Designing a minibinder for an Mrr domain protein

The target is a bacterial type IV restriction endonuclease Mrr domain-containing protein, or possibly one domain of it.

Target sequence: MPWFDIIELLNRDPAVAHQIHARKWEEIIAGAYERAGFDEVTLTPRSGDLGRDVIAVKRGLGIVRVIDQVKAYGPGHLVTADDVRALLGVLQGDKASKGFLTTTSDFAPKLCDDILLKPFMPAQLELINGKALLARLRELAKKA

Starting minibinder sequence: SAARFEREARRQLRALHRENAKGMSEEELLRRFDRIIRELIAIGLPDGVSASEILSFLLKEFGEELSLEEIAIIYRVLRDQ

A model of the two together, with the target as the first chain:
């Protein structure tokens, strides 16, 4: 798993997270869904996918369809409420079970308390900042 | 950071990607990157370029072109220096 070595690199030098190209973060996150046991994981083409960077499907009694949108922003470049609202539109149009907005940076203050966004969280929408992303990747790398 | 350093890095990586399009094993990629990184270190030493600066340069200039496997190999080679 090539991203296991990248997690080790990030543990030693967290600033490297902002030097890794956005497409590589999309690939890492897709690999994380595969490691987490999703049955079908699609890394969408770089162009024209309307903010559906990673699509993950888990099958059981029904079908769980997850969309993860990736914002590989630099330090201090915060994800805004407009970014989150755009993702909500995508989730509704796609009929996704749940969405994640995942960033290497952080979210604008009070996004999680936004009266128009909070009703969707955490059941339909989760916001994953850079610290939470790294923590989840570390845990997944340990589960051999 | 010197012009020669950048030209040599671009030349070596483009040649590697042409060869890898024909198929290379992970072992062959590791050996080739080890040689490339050693050459880049040698070129950069007179200008004070460190191994960490080589990593930053490669990620900045070639980050989209490099695969995750290639990035992992570059890290492993530099870690073992």
């Amino acid at each position: 798993m090539p991203w296991f070595d990248i997690i080790e690199l990030l543990n030693r030098d967290p600033a490297v997270a902002h030097q890794i190209h956005a497409r590589k973060w999309e690939e890492i996150i897709a690999g994380a869904y595969e490691r987490a046991g999703f049955d079908e994981v699609t890394l969408t083409p770089r162009s024209g996918d309307l903010g559906r960077d990673v699509i993950a499907v888990k099958r059981g009694l029904g079908i769980v369809r997850v969309i993860d949108q990736v914002k590989a922003y630099g330090p201090g470049h915060l994800v805004t409420a407009d970014d989150v609202r755009a993702l909500l539109g995508v989730l509704q149009g796609d009929k996704a079970s749940k969405g994640f907005l995942t960033t290497t940076s952080d979210f604008a203050p009070k996004l999680c308390d936004d009266i128009l966004l909070k009703p969707f969280m955490p059941a339909q929408l989760e916001l994953i900042n850079g610290k939470a992303l790294l923590a989840r990747l570390r845990e997944l790398a340990k589960k051999a | 950071s010197a012009a020669r350093f950048e030209r040599e890095a671009r030349r070596q990586l483009r040649a590697l990607h042409r060869e890898n399009a024909k198929g290379m094993s992970e072992e062959e990629l590791l050996r080739r990157f080890d040689r490339i990184i050693r050459e880049l270190i040698a070129i950069g030493l007179p200008d004070g370029v460190s191994a960490s600066e080589i990593l930053s340069f490669l990620l900045k200039e070639f980050g989209e072109e490099l695969s995750l496997e290639e990035i992992a190999i570059i890290y492993r080679v530099l870690r073992d220096q």

All structures and binding effects here are computed, and would need experiments to confirm them.

The first design makes the swap L68T in the binder's fourth helix, where the leucine rests against target Pro2, Lys24, Glu27 and Ile28. This is predicted to impair binding severely, and the starting sequence remains the incumbent, the best design so far. No reliable bound arrangement emerges. Threonine is shorter and more polar, and probably cannot fill the space lined by these side chains.

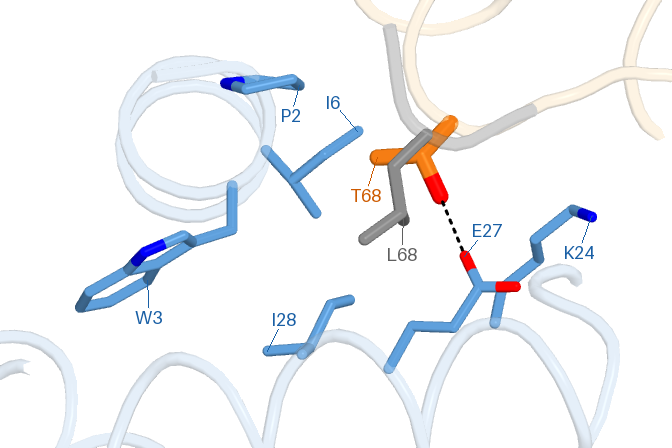
L68T, with the old side chain in gray, the new one in orange and target residues, including Pro2, Lys24, Glu27 and Ile28, in blue. These views use one predicted model apiece and draw its polar contacts as dashes; the text counts only contacts that most of the models share.

The next design pairs N20A with E69H. Binder Asn20, in helix 1, has no lasting target contact, while Glu69, in helix 4, only grazes target Pro2. The predicted effect is positive, and this becomes the incumbent. His69 now lies against Pro2, and binder Glu64 adds close contact with target Arg46. A ring stacking on proline is a plausible explanation, though Ala20, still away from the target, could contribute indirectly.

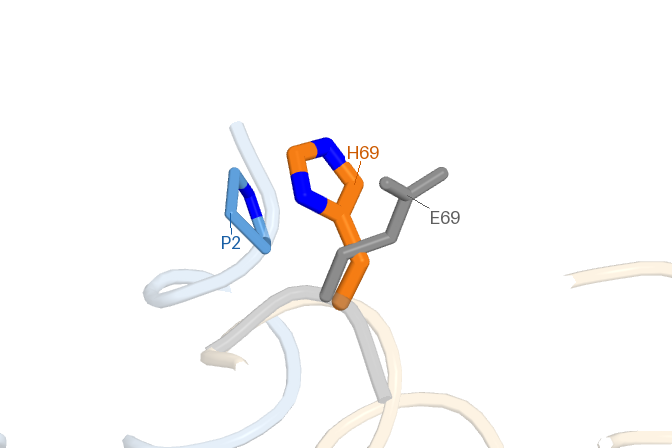
E69H beside target Pro2.

E64T, A72D and R76Y come together. Binder Glu64, in the loop before helix 4, touches target His21 and Arg23, makes a backbone hydrogen bond with Lys24 and forms a salt bridge with Arg46. In helix 4, Ala72 touches target Pro2 and Asp5, and Arg76 pairs with Asp5. The predicted effect is strongly negative, with no dependable model of the complex. Removing salt bridges while placing an acid beside Asp5 offers several possible causes.

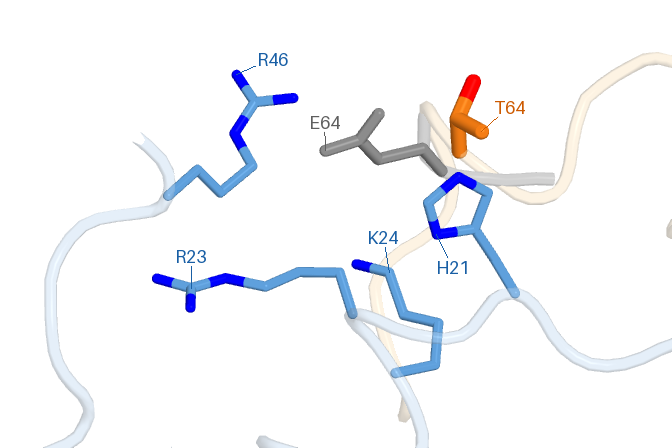
E64T overlaid on the incumbent's pose, with target His21, Arg23, Lys24 and Arg46.

Another design combines E64S, in the same loop, with I71A and Y75H in helix 4. Binder Ile71 contacts target Ile6 and Lys24, while Tyr75 lies along Asp5, Glu8 and Leu9 and hydrogen bonds to Arg12. Together the swaps are predicted to impair binding greatly. The binder's placement becomes uncertain, perhaps because every new side chain is smaller, giving up nonpolar surface as well as the charge that faced target Arg46.

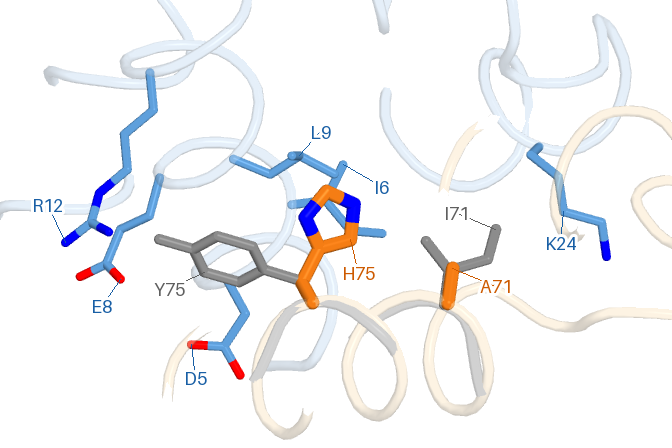
Y75H and I71A overlaid on the incumbent's pose, with target Asp5, Ile6, Glu8, Leu9, Arg12 and Lys24.

A72E alone replaces the small binder side chain next to target Pro2 and Asp5. The predicted effect is large and negative, and no convincing complex forms. Glutamate probably crowds this spot and repels Asp5, which would also fit the earlier design containing A72D.

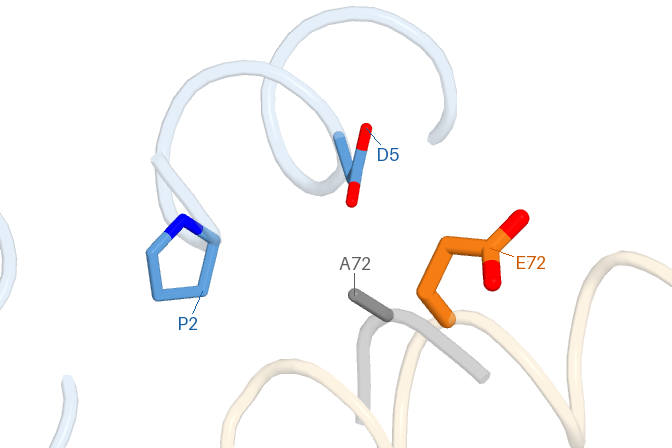
A72E with target Pro2 and Asp5.

E64Y and H69L change the binder's partners for target Arg46 and Pro2, respectively. The pair is predicted to impair binding sharply. Leu69 still meets Pro2, but Tyr64 keeps only target His21, losing the salt bridge and the backbone bond to Lys24. Binder Ile71 also leaves Lys24, although Tyr75 gains a hydrogen bond to target Glu8. Loss of the loop's acidic anchor is the likelier cause, but it is not isolated here.

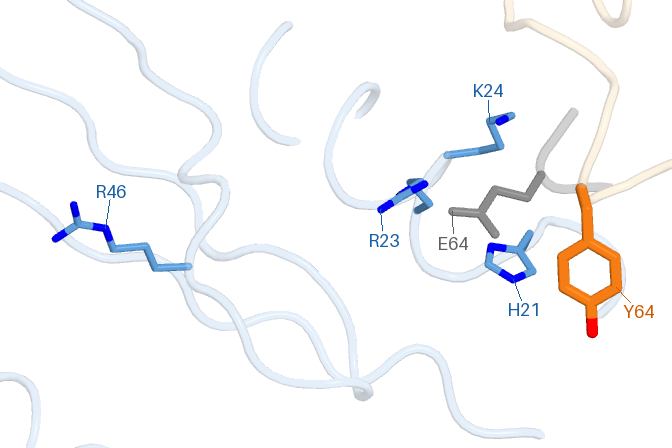
E64Y with target His21, Arg23, Lys24 and Arg46.

Next come L55F, E65K and H69E. Binder Leu55, in helix 3, nestles against target Leu9 and Val16, Glu65 in the loop has no regular partner, and His69 touches target Pro2. Their predicted effect is strongly negative. Phe55 and Glu69 reach the same target residues as before, and Lys65 finds none, so the contacts do not explain the result.

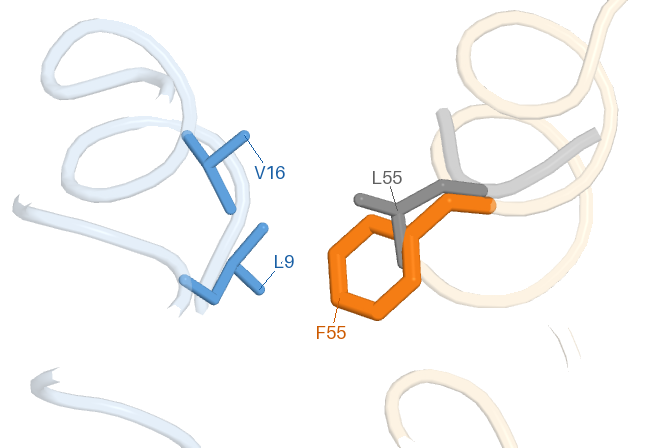
L55F with target Leu9 and Val16.

A72S returns to the binder alanine beside target Pro2 and Asp5. This swap is predicted to improve binding, and it joins the incumbent. Ser72 gives up Pro2 but stays against Asp5 and hydrogen bonds to it. Serine seems to suit the site because it remains small while offering a hydroxyl to the carboxylate that an acid would repel.

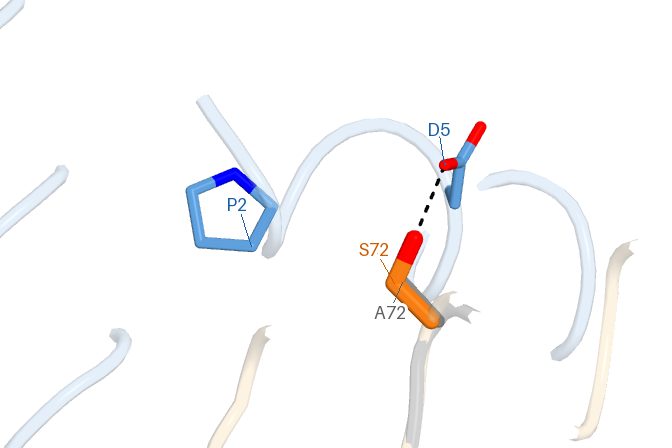
A72S with target Pro2 and Asp5.

The following design makes S52R, S56I and E64D. In binder helix 3, Ser52 has no consistent contact and Ser56 hydrogen bonds to target Gln19, while Glu64 holds the loop against His21, Arg23, Lys24 and Arg46. The predicted effect is positive, and all three swaps are carried forward. Arg52 forms a salt bridge with target Asp13, and Ile56 trades the hydrogen bond for nonpolar contact with Gln19, which binder Lys60 now touches too. Asp64 keeps its bridge to Arg46 and adds one to Lys24, despite sitting near the like charge of target Glu27. The added charge pairs may account for the gain, but no single swap can be credited.

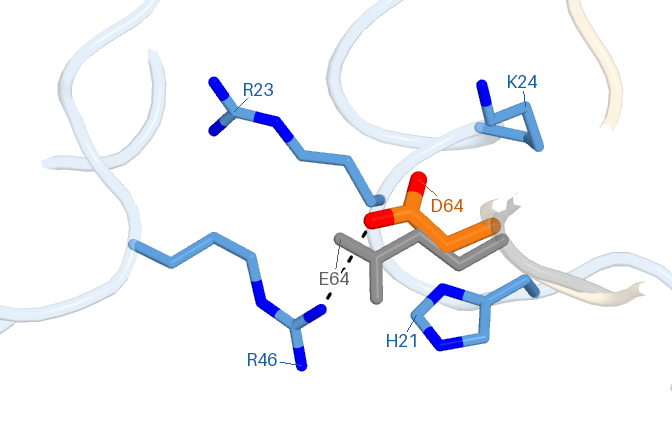
E64D with target His21, Arg23, Lys24 and Arg46.

L55F now appears with R79Y. Binder Leu55 touches target Leu9 and Val16, and Arg79, in helix 4, bridges to Glu8 and leans on Arg12. This design is predicted to impair binding substantially. Phe55 loses Val16, while Tyr79 loses the salt bridge and only brushes Arg12. Either change could be responsible, though the poor showing of both Phe55 designs suggests that the ring fits badly.

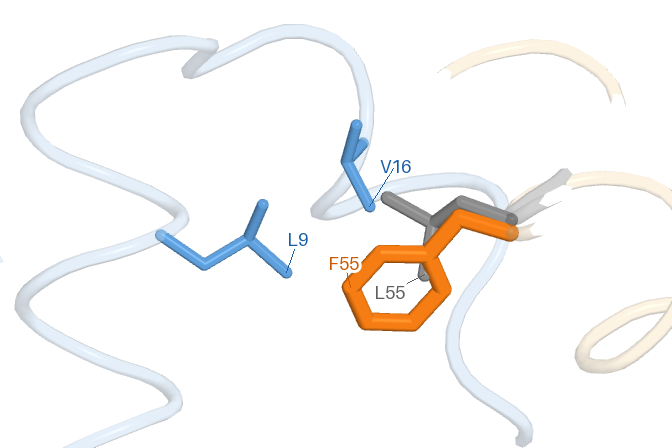
L55F near target Leu9 and Val16.

K22R, L29F and D64E follow. Binder Lys22 and Leu29, in helices 1 and 2, make no sustained target contact, whereas Asp64 pairs with target Lys24 and Arg46. The predicted effect is negative. Arg22 and Phe29 stay off the interface, and Glu64 retains the bridge to Arg46 but not to Lys24. Binder Lys60 and His69 lose their contacts, while Tyr75 gains a bond to target Glu8. The shorter acid may fit the loop better, although the other swaps could matter.

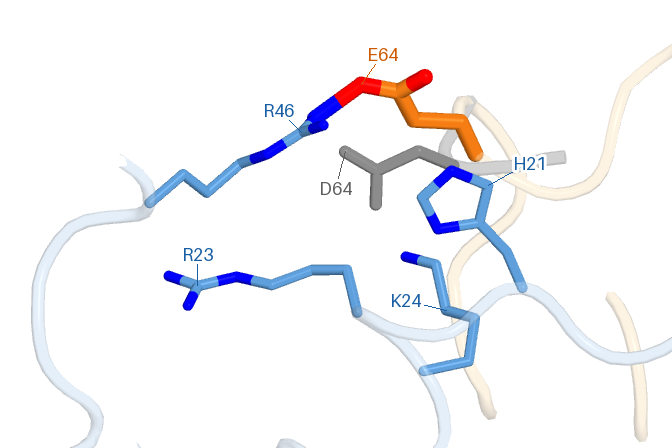
D64E with target His21, Arg23, Lys24 and Arg46.

L55A changes only the binder leucine facing target Leu9 and Val16. It is predicted to impair binding greatly. Ala55 holds neither residue, and binder Ser72 and Tyr75 lose close packing along target Asp5, with Tyr75 also leaving Glu8. The leucine apparently both fills a hydrophobic patch and helps seat the neighboring helix.

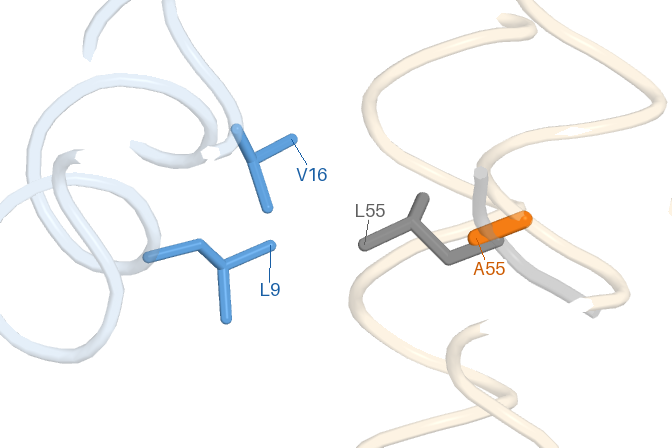
L55A with target Leu9 and Val16.

With L68F, the swap falls on the binder leucine now surrounded by target Pro2, Ile6, Lys24, Glu27 and Ile28. The predicted effect is markedly negative. Phe68 touches the same residues, but binder Leu55 slips off target Val16. The larger ring may shift the binder, a reminder that keeping the same neighbors does not guarantee the same fit.

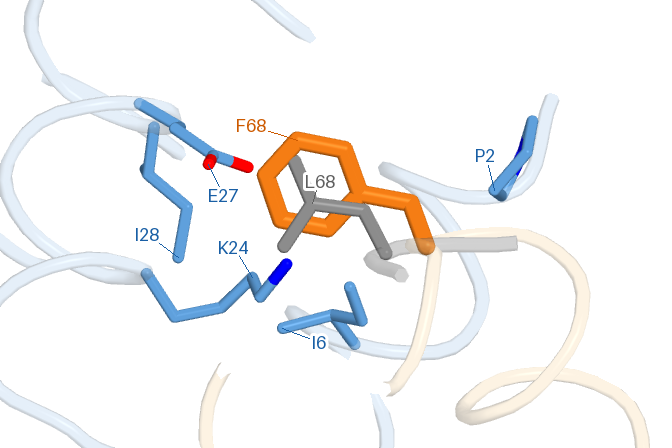
L68F among target Pro2, Ile6, Lys24, Glu27 and Ile28.

L55V again alters the binder's contact with target Leu9 and Val16. This is predicted to impair binding by a wide margin. Val55 keeps no stable contact, binder Lys60 and His69 lose theirs, and Asp64 loses its backbone bond to target Lys24, although Arg79 gains a bridge to target Asp5. Like alanine, valine appears too short to reach the patch.

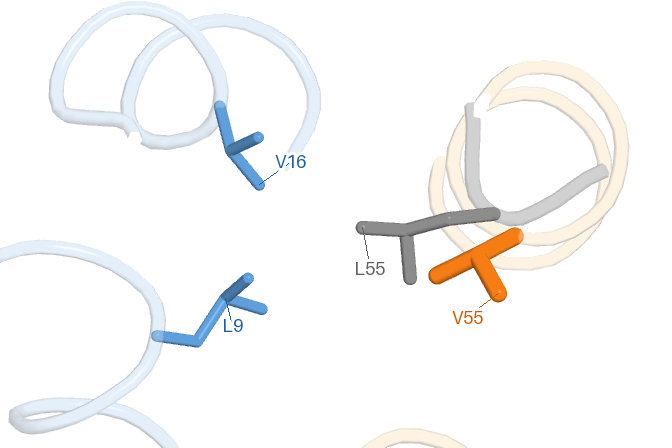
L55V with target Leu9 and Val16.

K60Y, D64S and L68I act on binder residues that touch, in turn, target Gln19, the basic cluster around Lys24 and Arg46, and the pocket between Pro2 and Ile28. The predicted effect is strongly negative. Tyr60 scarcely reaches Gln19, Ser64 keeps only His21, and Ile68 loses Lys24 and Ile28. Binder Leu55 also leaves target Val16. Lost charge and altered branching probably both matter, but their shares cannot be separated.

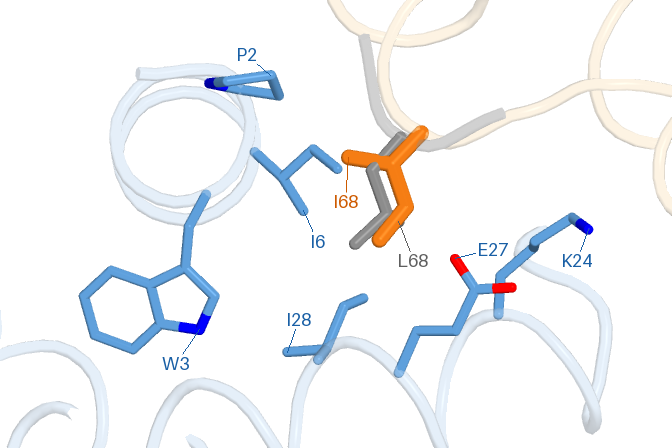
L68I with target Pro2, Trp3, Ile6, Lys24, Glu27 and Ile28.

R76K replaces the binder arginine that lies against target Asp5 and forms a salt bridge with it. The predicted effect is essentially neutral, so the incumbent stays. Lys76 preserves both interactions, and binder Tyr75 adds a hydrogen bond to target Glu8. Either positive side chain seems able to serve here.

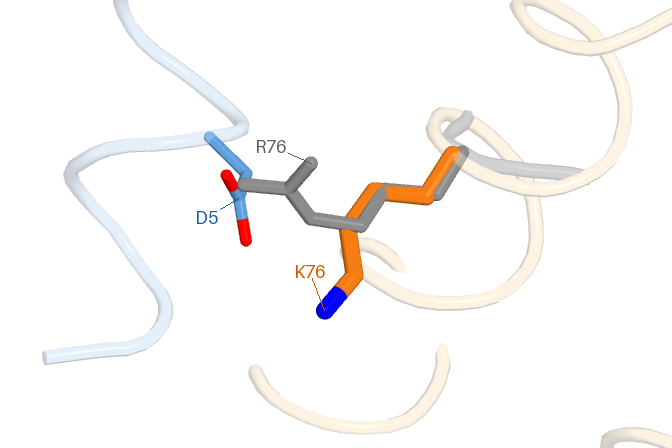
R76K with target Asp5.

The best design overall carries N20A, S52R, S56I, E64D, E69H and A72S. It is predicted to improve binding greatly over the start, and its interface is modelled with confidence.

Final minibinder sequence: SAARFEREARRQLRALHREAAKGMSEEELLRRFDRIIRELIAIGLPDGVSAREILIFLLKEFGDELSLHEISIIYRVLRDQ

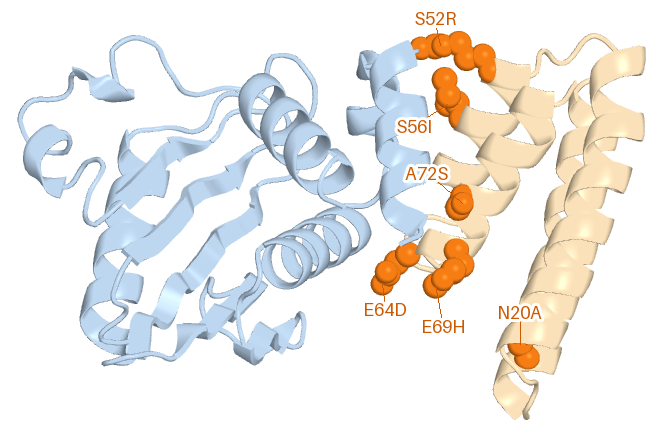
The final complex, with the target in pale blue, the binder in pale orange and side chains that differ from the start as orange spheres.

For this target, the predictions favor leucine at binder position 55, against target Leu9 and Val16, and at 68, in the pocket formed by Pro2, Ile6, Lys24, Glu27 and Ile28. Every design with a smaller, aromatic or differently branched residue at either site fares much worse. Binder Ile71 and Tyr75 extend this contact over target Ile6 and Leu9, though neither is tested alone.

Around that core, the predictions favor complementary polar groups. Binder position 64 suits an acid, probably aspartate, facing target Lys24 and Arg46. Position 72 suits a small hydrogen bond donor beside target Asp5, and 76 accepts arginine or lysine. The best design also sets Arg52 against target Asp13, Arg79 against Glu8, His69 against Pro2 and Ile56 against Gln19, though the evidence for these comes from combined swaps. The changes to avoid, on these predictions, are reshaping either leucine, removing the loop's acid at 64, and placing a negative charge at 72.